The binding site on this ASCH domain-containing protein is made largely of loops, where aromatic and aliphatic side chains lie among charges and exposed backbone. A binder has to cover the nonpolar groups while satisfying their polar neighbours. Nothing here has been made or assayed: all structures and effects on binding are predictions.

Target sequence: MKRQFLALSIVTPNGTRIAEGIKTLEVRSWVPTQLPVKDLLIVENQNFLVKDTDEEEGVAVALVDVDSVHTWRNDEVNLACASAWSEGYFAWVLSNVRPIKQPVKILAKRKIYQVELDLP

Starting minibinder, 93 residues: ETQAEAMARLSRRGRRRVRRLARRVRRALHDPRLSDREASRRIVRLLIRIARLFPDASALARMLRAMAALYGEGKLEPEDVSDMIDYLMNLAQ

Co-folded model of the target and the binder:
Amino acid sequence: MKRQFLALSIVTPNGTRIAEGIKTLEVRSWVPTQLPVKDLLIVENQNFLVKDTDEEEGVAVALVDVDSVHTWRNDEVNLACASAWSEGYFAWVLSNVRPIKQPVKILAKRKIYQVELDLP
Amino acid sequence: ETQAEAMARLSRRGRRRVRRLARRVRRALHDPRLSDREASRRIVRLLIRIARLFPDASALARMLRAMAALYGEGKLEPEDVSDMIDYLMNLAQ
């Protein structure tokens, strides 16, 4: 049976780092419209998407929950797998990481979007 | 060819130049002494300078020119440019 998921696209290799538990904070200058987010599908793609209509093939790599969001702190750079800290960002706390072992191809899009998938 | 592959073709010196220009974009985004028009003009100019470090057909040059055009037209938020700069800095390490 197919189900609806919210999805977030992340450029390689940070989607894989989330699936492996290395990256525990996702850092964005914006926040989800509601929290917590349950069963957020992480889609890893290759290129930074610029236009709202940009899309490319990606791979679903994990399901996560977003428990909370807080102002990103400079001692959290490694948790975000970021190269540097900068003011003006929010850290999304990722939890309940469920890696997707078999490759599932799915379109990567900007921001949070809906997809339909048949997951075991 | 991906954006990451295009960056990988630059020398260490070239990637350092990308990082320097990217930091100037970041500073212009946050400079309270610049009007919105002055900041936009400077940021667009800097994005084009970064794009010129790559072949015109490269995925990075195309992305940077798209960002510059949309930002100059008021169709992107400063946050969109900031997110792209963080991505670019990470690639240029």
């Amino acid at each position: 049976m197919k189900r609806q998921f919210l999805a977030l696209s992340i450029v390689t290799p940070n989607g894989t780092r989330i699936a492996e538990g290395i990256k525990t904070l996702e850092v964005r200058s914006w926040v989800p419209t509601q929290l917590p987010v349950k069963d957020l599908l992480i889609v890893e793609n290759q290129n930074f998407l610029v236009k709202d209509t940009d899309e490319e093939e990606g791979v679903a790599v994990a399901l996560v929950d977003v428990d909370s969001v807080h102002t990103w702190r400079n001692d959290e750079v490694n948790l975000a797998c970021a190269s540097a800290w900068s003011e003006g960002y929010f850290a999304w706390v990722l939890s309940n990481v469920r890696p997707i072992k078999q490759p599932v191809k799915i379109l990567a899009k900007r921001k949070i979007y809906q997809v339909e998938l048949d997951l075991p | 060819e991906t954006q990451a592959e295009a960056m990988a073709r630059l020398s260490r010196r070239g990637r350092r130049r990308v990082r320097r220009l990217a930091r100037r974009v970041r500073r212009a985004l946050h400079d309270p002494r610049l009007s919105d028009r002055e900041a936009s003009r400077r940021i667009v100019r800097l994005l084009i300078r970064i794009a010129r470090l790559f072949p015109d057909a490269s995925a990075l040059a195309r992305m940077l020119r798209a960002m510059a055009a949309l930002y100059g037209e008021g169709k992107l938020e400063p946050e969109d440019v900031s997110d792209m700069i963080d991505y670019l800095m990470n690639l240029a390490q």

Each step mutates the parent sequence, the best binder so far.

The first step changes methionine 63 to phenylalanine in helix 4 and methionine 84 to asparagine in helix 5. The methionines rest against target Val50 and Phe48, respectively. The pair is predicted to impair binding severely. No reliable complex emerges, leaving each mutation's share unclear.

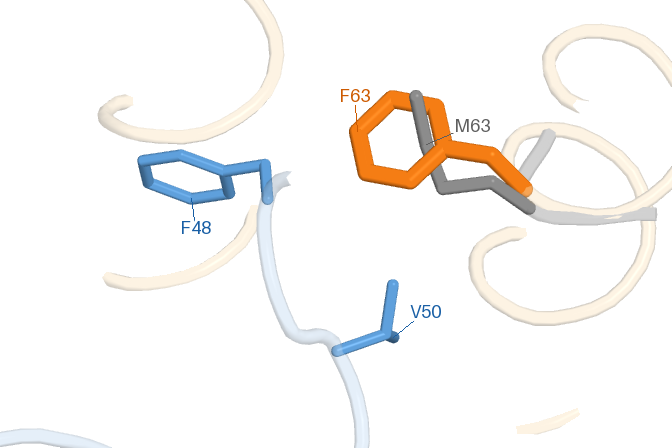
Methionine 63 to phenylalanine, with the old side chain gray, the new one orange, and target Phe48 and Val50 blue. Here and below, any dashes link polar atoms that lie close in one sampled model; the text follows the consensus of the predictions, so the two can differ.

Next come threonine 2 to serine and tyrosine 87 to isoleucine. Thr2, in a loop, touches target Gln46, while Tyr87 in helix 5 lies against target Val11 and Phe48. By the model, this variant is far less likely to bind. Its placement is uncertain, though losing the aromatic ring is a plausible cause.

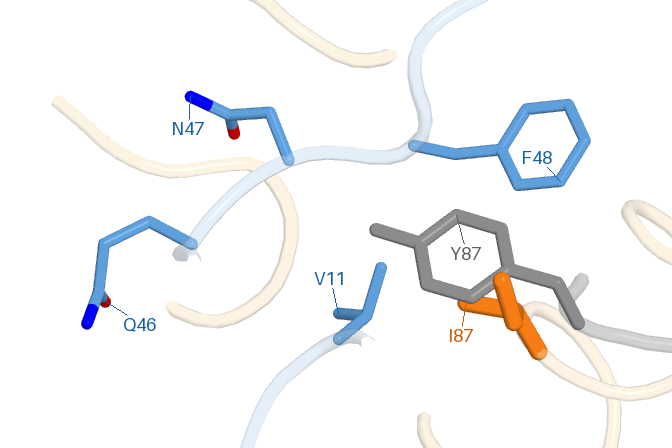
Tyrosine 87 to isoleucine, with target Val11, Gln46, Asn47 and Phe48.

Methionine 84 to asparagine now appears alone, at its contact with target Phe48. The mutation is predicted to be harmful. Asn84 still reaches the ring, but a short polar amide probably covers it less well than methionine's flexible, nonpolar chain.

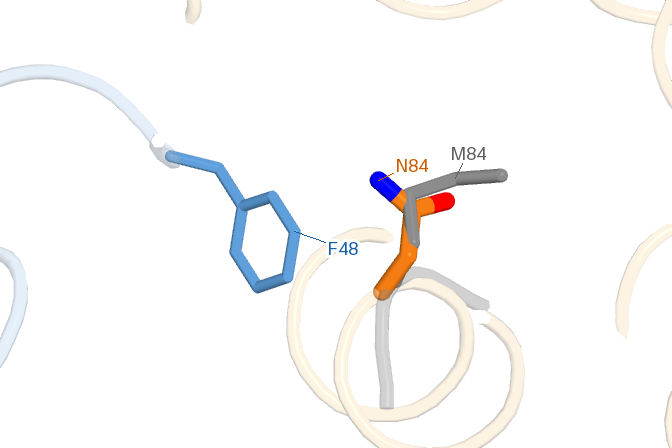
Methionine 84 to asparagine beside target Phe48.

Glutamate 79 to asparagine and aspartate 83 to isoleucine alter helix 5 where it meets target Ser29 and Phe48, respectively. Predicted binding is about unchanged, and the parent stays. Asn79 adds a backbone hydrogen bond to target Tyr89 and Ile83 reaches target Arg28, so extra contacts need not bring a gain.

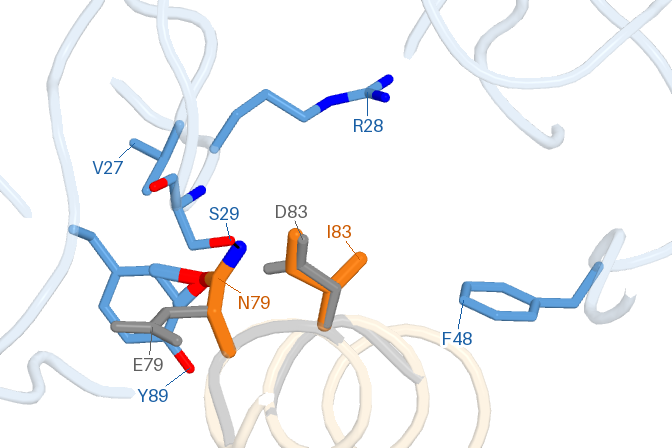
Glutamate 79 to asparagine and aspartate 83 to isoleucine, overlaid near target Arg28, Ser29, Phe48 and Tyr89.

The following step pairs glutamate 38 to glutamine with glutamate 79 to serine. Glu38 in helix 3 has no persistent partner on the target, while Glu79 leans on target Ser29. The pair is predicted to improve binding greatly and enters the parent sequence. Gln38 still lacks a partner and Ser79 only grazes target Ser29, so the contacts do not explain the gain.

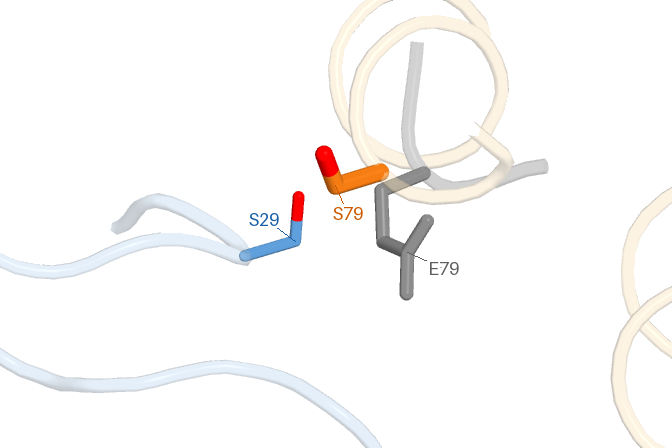
Glutamate 79 to serine beside target Ser29.

Glutamine 3 to valine comes with aspartate 83 to glycine. Gln3 in helix 1 nestles against target Asn47 and Phe48, hydrogen bonding to both, and Asp83 also touches that phenylalanine. The mutations are predicted to destabilize the complex greatly. The model cannot place this binder reliably; a lost amide or a helix loosened by glycine could be responsible.

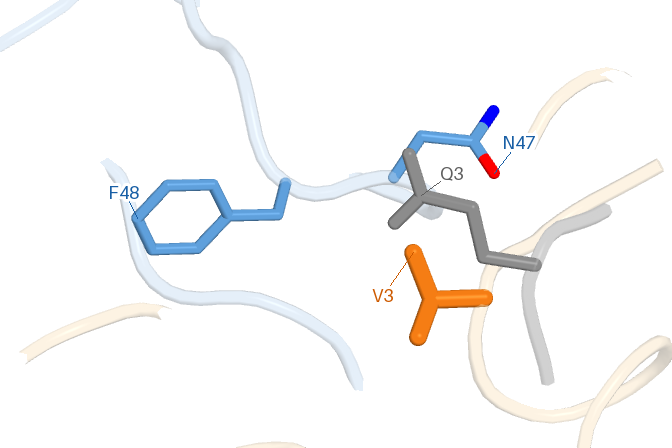
Glutamine 3 to valine, overlaid on the parent pose with target Asn47 and Phe48.

Methionine 63 to tyrosine and aspartate 80 to tyrosine change a contact with target Val50 and a helix 5 salt bridge to target Arg110. Together they are predicted to be very harmful. Tyr63 keeps its contact, Tyr80 touches target Phe48 and hydrogen bonds to target Arg110 and the Leu49 backbone, and binder Glu77 pairs with target Arg110 and Lys111. These additions may fail to offset the bulk or the lost charge.

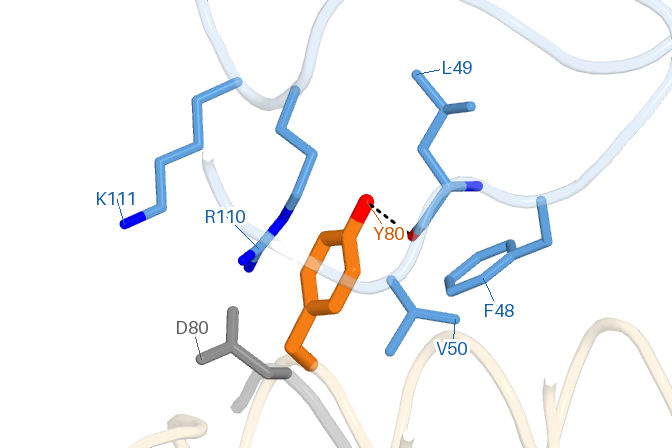
Aspartate 80 to tyrosine among target Phe48, Leu49, Val50, Arg110 and Lys111.

Methionine 84 to glutamate revisits the contact with target Phe48. Binding becomes much less likely, by the model. There is no trustworthy geometry to inspect, but this result and the asparagine variant both suggest that the position needs a nonpolar side chain.

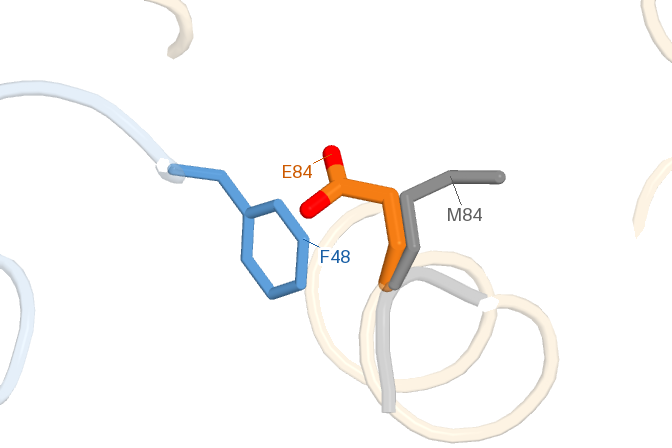
Methionine 84 to glutamate, overlaid on the parent pose with target Phe48.

Leucine 76 to lysine changes a loop residue that only brushes target Val50. The mutation is predicted to stabilize the complex and is carried forward. Lys76 lies along target Val50, hydrogen bonds to its backbone and forms a salt bridge with target Asp52, apparently outweighing repulsion from target Arg110 nearby. Binder Met63 and Ala66 also gain contacts with target Phe48 and Val50, respectively.

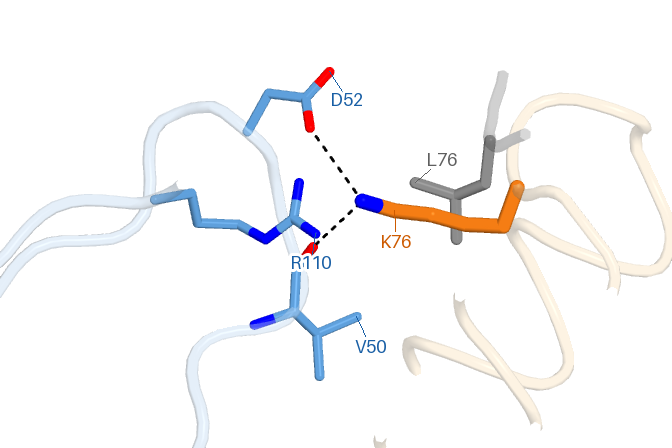
Leucine 76 to lysine with target Val50, Asp52 and Arg110.

In helix 5, aspartate 86 to leucine and asparagine 90 to aspartate replace residues that skim target Tyr89 and Ser83, respectively. This step is predicted to be helpful, and both mutations join the parent sequence. Leu86 settles against target Val27, Trp72 and Tyr89, while Asp90 hydrogen bonds to the side chain and backbone of target Ser83. Hydrogen bonds around target Tyr89 rearrange, and binder Arg26 reaches target Ser86. Nonpolar burial, the new hydrogen bonds or both may account for the gain.

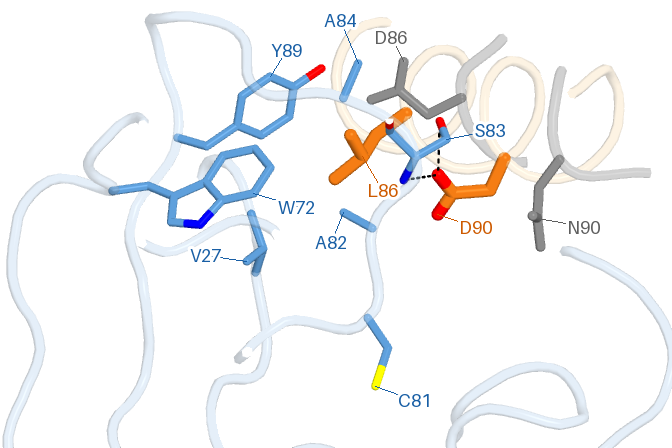
Aspartate 86 to leucine and asparagine 90 to aspartate, with target Val27, Trp72, Ser83 and Tyr89.

Glutamine 3 to arginine is combined with tyrosine 87 to phenylalanine. Both original residues touch target Phe48, with Gln3 also holding target Asn47 and Tyr87 meeting target Val11. A large impairment of binding is predicted. No dependable pose results; arginine may fit poorly where glutamine bonded to the target backbone.

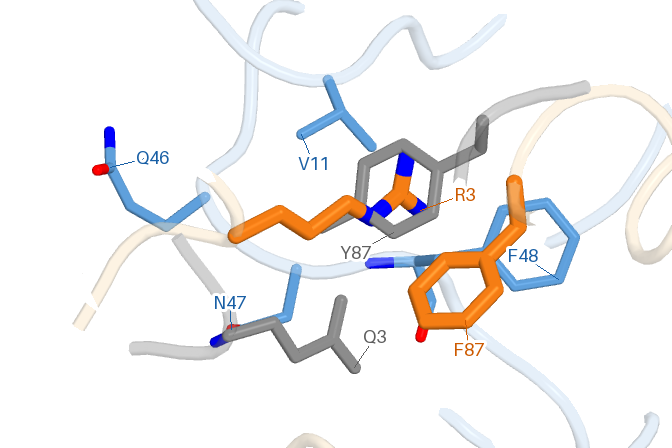
Glutamine 3 to arginine and tyrosine 87 to phenylalanine, overlaid on the parent pose with target Val11, Asn47 and Phe48.

Aspartate 80 to threonine replaces a carboxylate that now bridges target Arg110 and Lys111. The change is predicted to be harmless, but is not kept. Thr80 touches target Phe48 and hydrogen bonds to target Arg110, while binder Ala66 leaves target Val50. Binder Glu77 takes up a salt bridge to target Lys111, which may compensate.

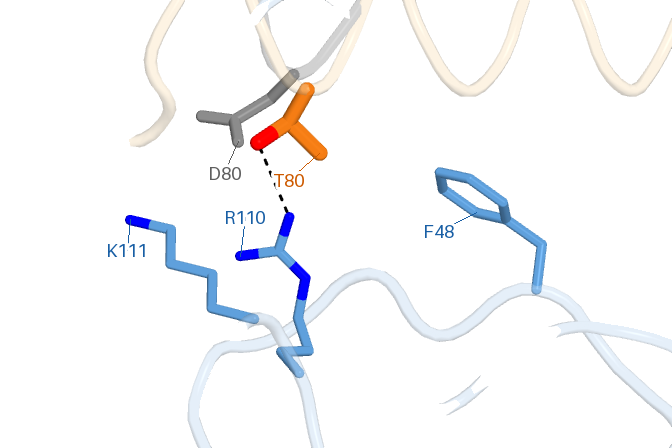
Aspartate 80 to threonine with target Phe48, Arg110 and Lys111.

Leucine 86 to methionine accompanies glutamine 93 to tyrosine. Leu86 covers target Val27, Trp72 and Tyr89, and the terminal Gln93 touches target Ser83. The model finds binding about equally likely, so the parent stands. Met86 retains the two aromatic partners and Tyr93 retains the serine, suggesting some latitude in shape.

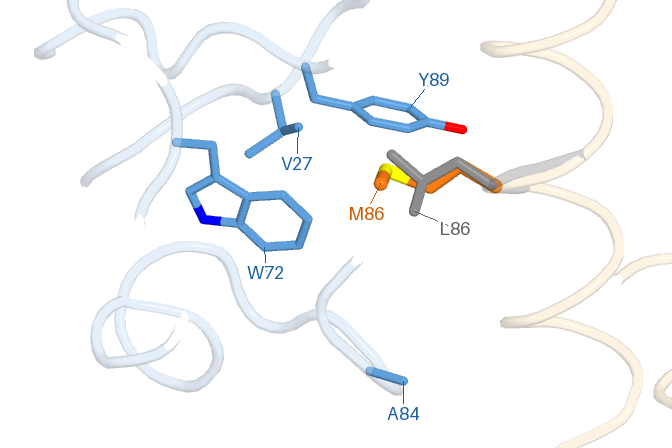
Leucine 86 to methionine with target Val27, Trp72, Ala84 and Tyr89.

Glutamine 3 to methionine and tyrosine 87 to asparagine return to the contacts with target Val11, Asn47 and Phe48. The complex is predicted to be strongly destabilized. Met3 keeps the backbone hydrogen bond to target Asn47 but loses the bond to the Phe48 backbone. Asn87 no longer reaches target Val11, and binder Ala66 parts from target Val50. Any of these losses could contribute.

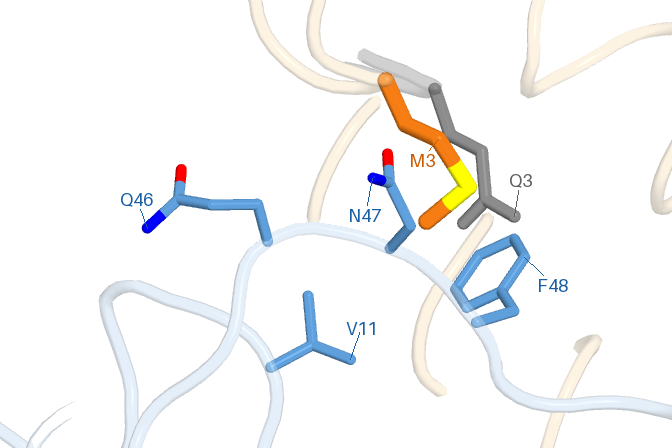
Glutamine 3 to methionine with target Val11, Gln46, Asn47 and Phe48.

Serine 79 to tyrosine and serine 82 to alanine affect helix 5 residues whose backbones hydrogen bond to target Ser29 and Tyr89, respectively. The predicted effect is neutral, and neither is adopted. Both bonds survive, probably because they need no particular side chain, and Tyr79 adds a contact with target Trp30.

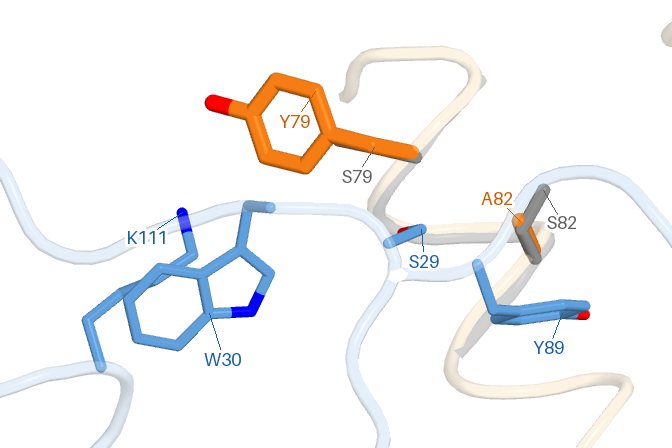
Serine 79 to tyrosine and serine 82 to alanine, with target Ser29, Trp30 and Tyr89.

Tyrosine 87 to phenylalanine is now paired with aspartate 90 to phenylalanine. Tyr87 sits against target Val11 and Phe48, and Asp90 hydrogen bonds to target Ser83. Predicted binding holds about level, leaving the parent in place. Phe87 keeps both partners, while Phe90 trades the hydrogen bonds for contact with target Pro13. The tyrosine hydroxyl thus seems dispensable, which casts suspicion on Arg3 in the earlier pairing.

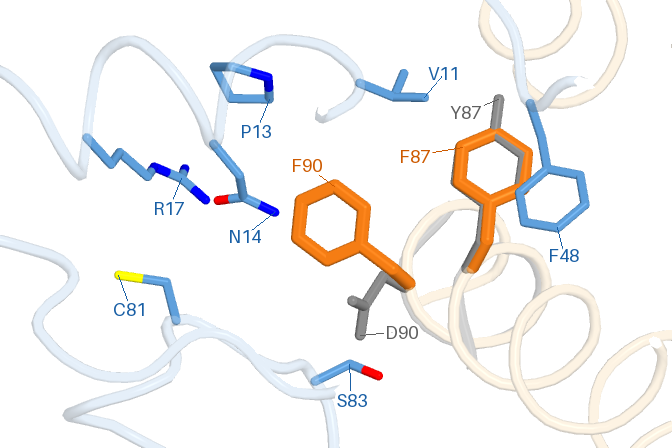
Tyrosine 87 to phenylalanine and aspartate 90 to phenylalanine, with target Val11, Pro13, Phe48 and Ser83.

The best design carries Gln38, Lys76, Ser79, Leu86 and Asp90. By the model, it is far more likely to bind than the start, and its interface is predicted with confidence.

Final sequence: ETQAEAMARLSRRGRRRVRRLARRVRRALHDPRLSDRQASRRIVRLLIRIARLFPDASALARMLRAMAALYGEGKKEPSDVSDMILYLMDLAQ

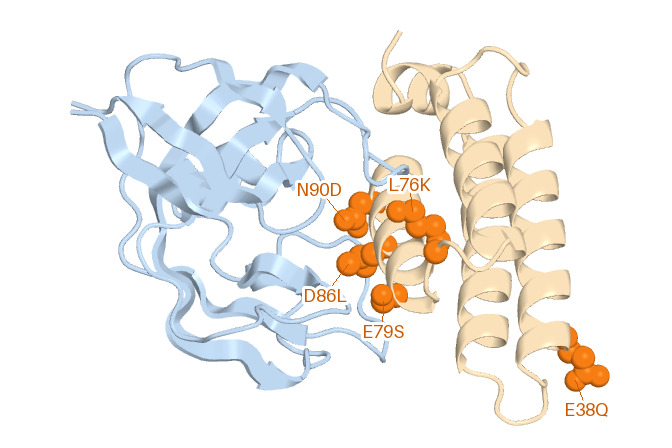
The final complex, with the target pale blue, the binder pale orange and side chains that differ from the start as orange spheres.

The predictions favor a binder that surrounds target Phe48 with a nonpolar side chain at position 84, an aromatic ring at 87 and a glutamine at 3 to bond with the loop backbone. Only the first of these rests on single mutations. They also favor lysine at 76 facing target Val50 and Asp52 and, from paired changes, leucine or methionine at 86 against target Trp72 and Tyr89. Gln38 and Ser79 are favored together, for reasons the contacts leave open.

Binder positions 79, 82, 90 and 93 appear more tolerant, and position 80 accepts a small acidic or polar partner for target Arg110. The changes to avoid are polar or charged residues at 84, tyrosines at both 63 and 80, and combinations that remove Gln3 or the ring at 87.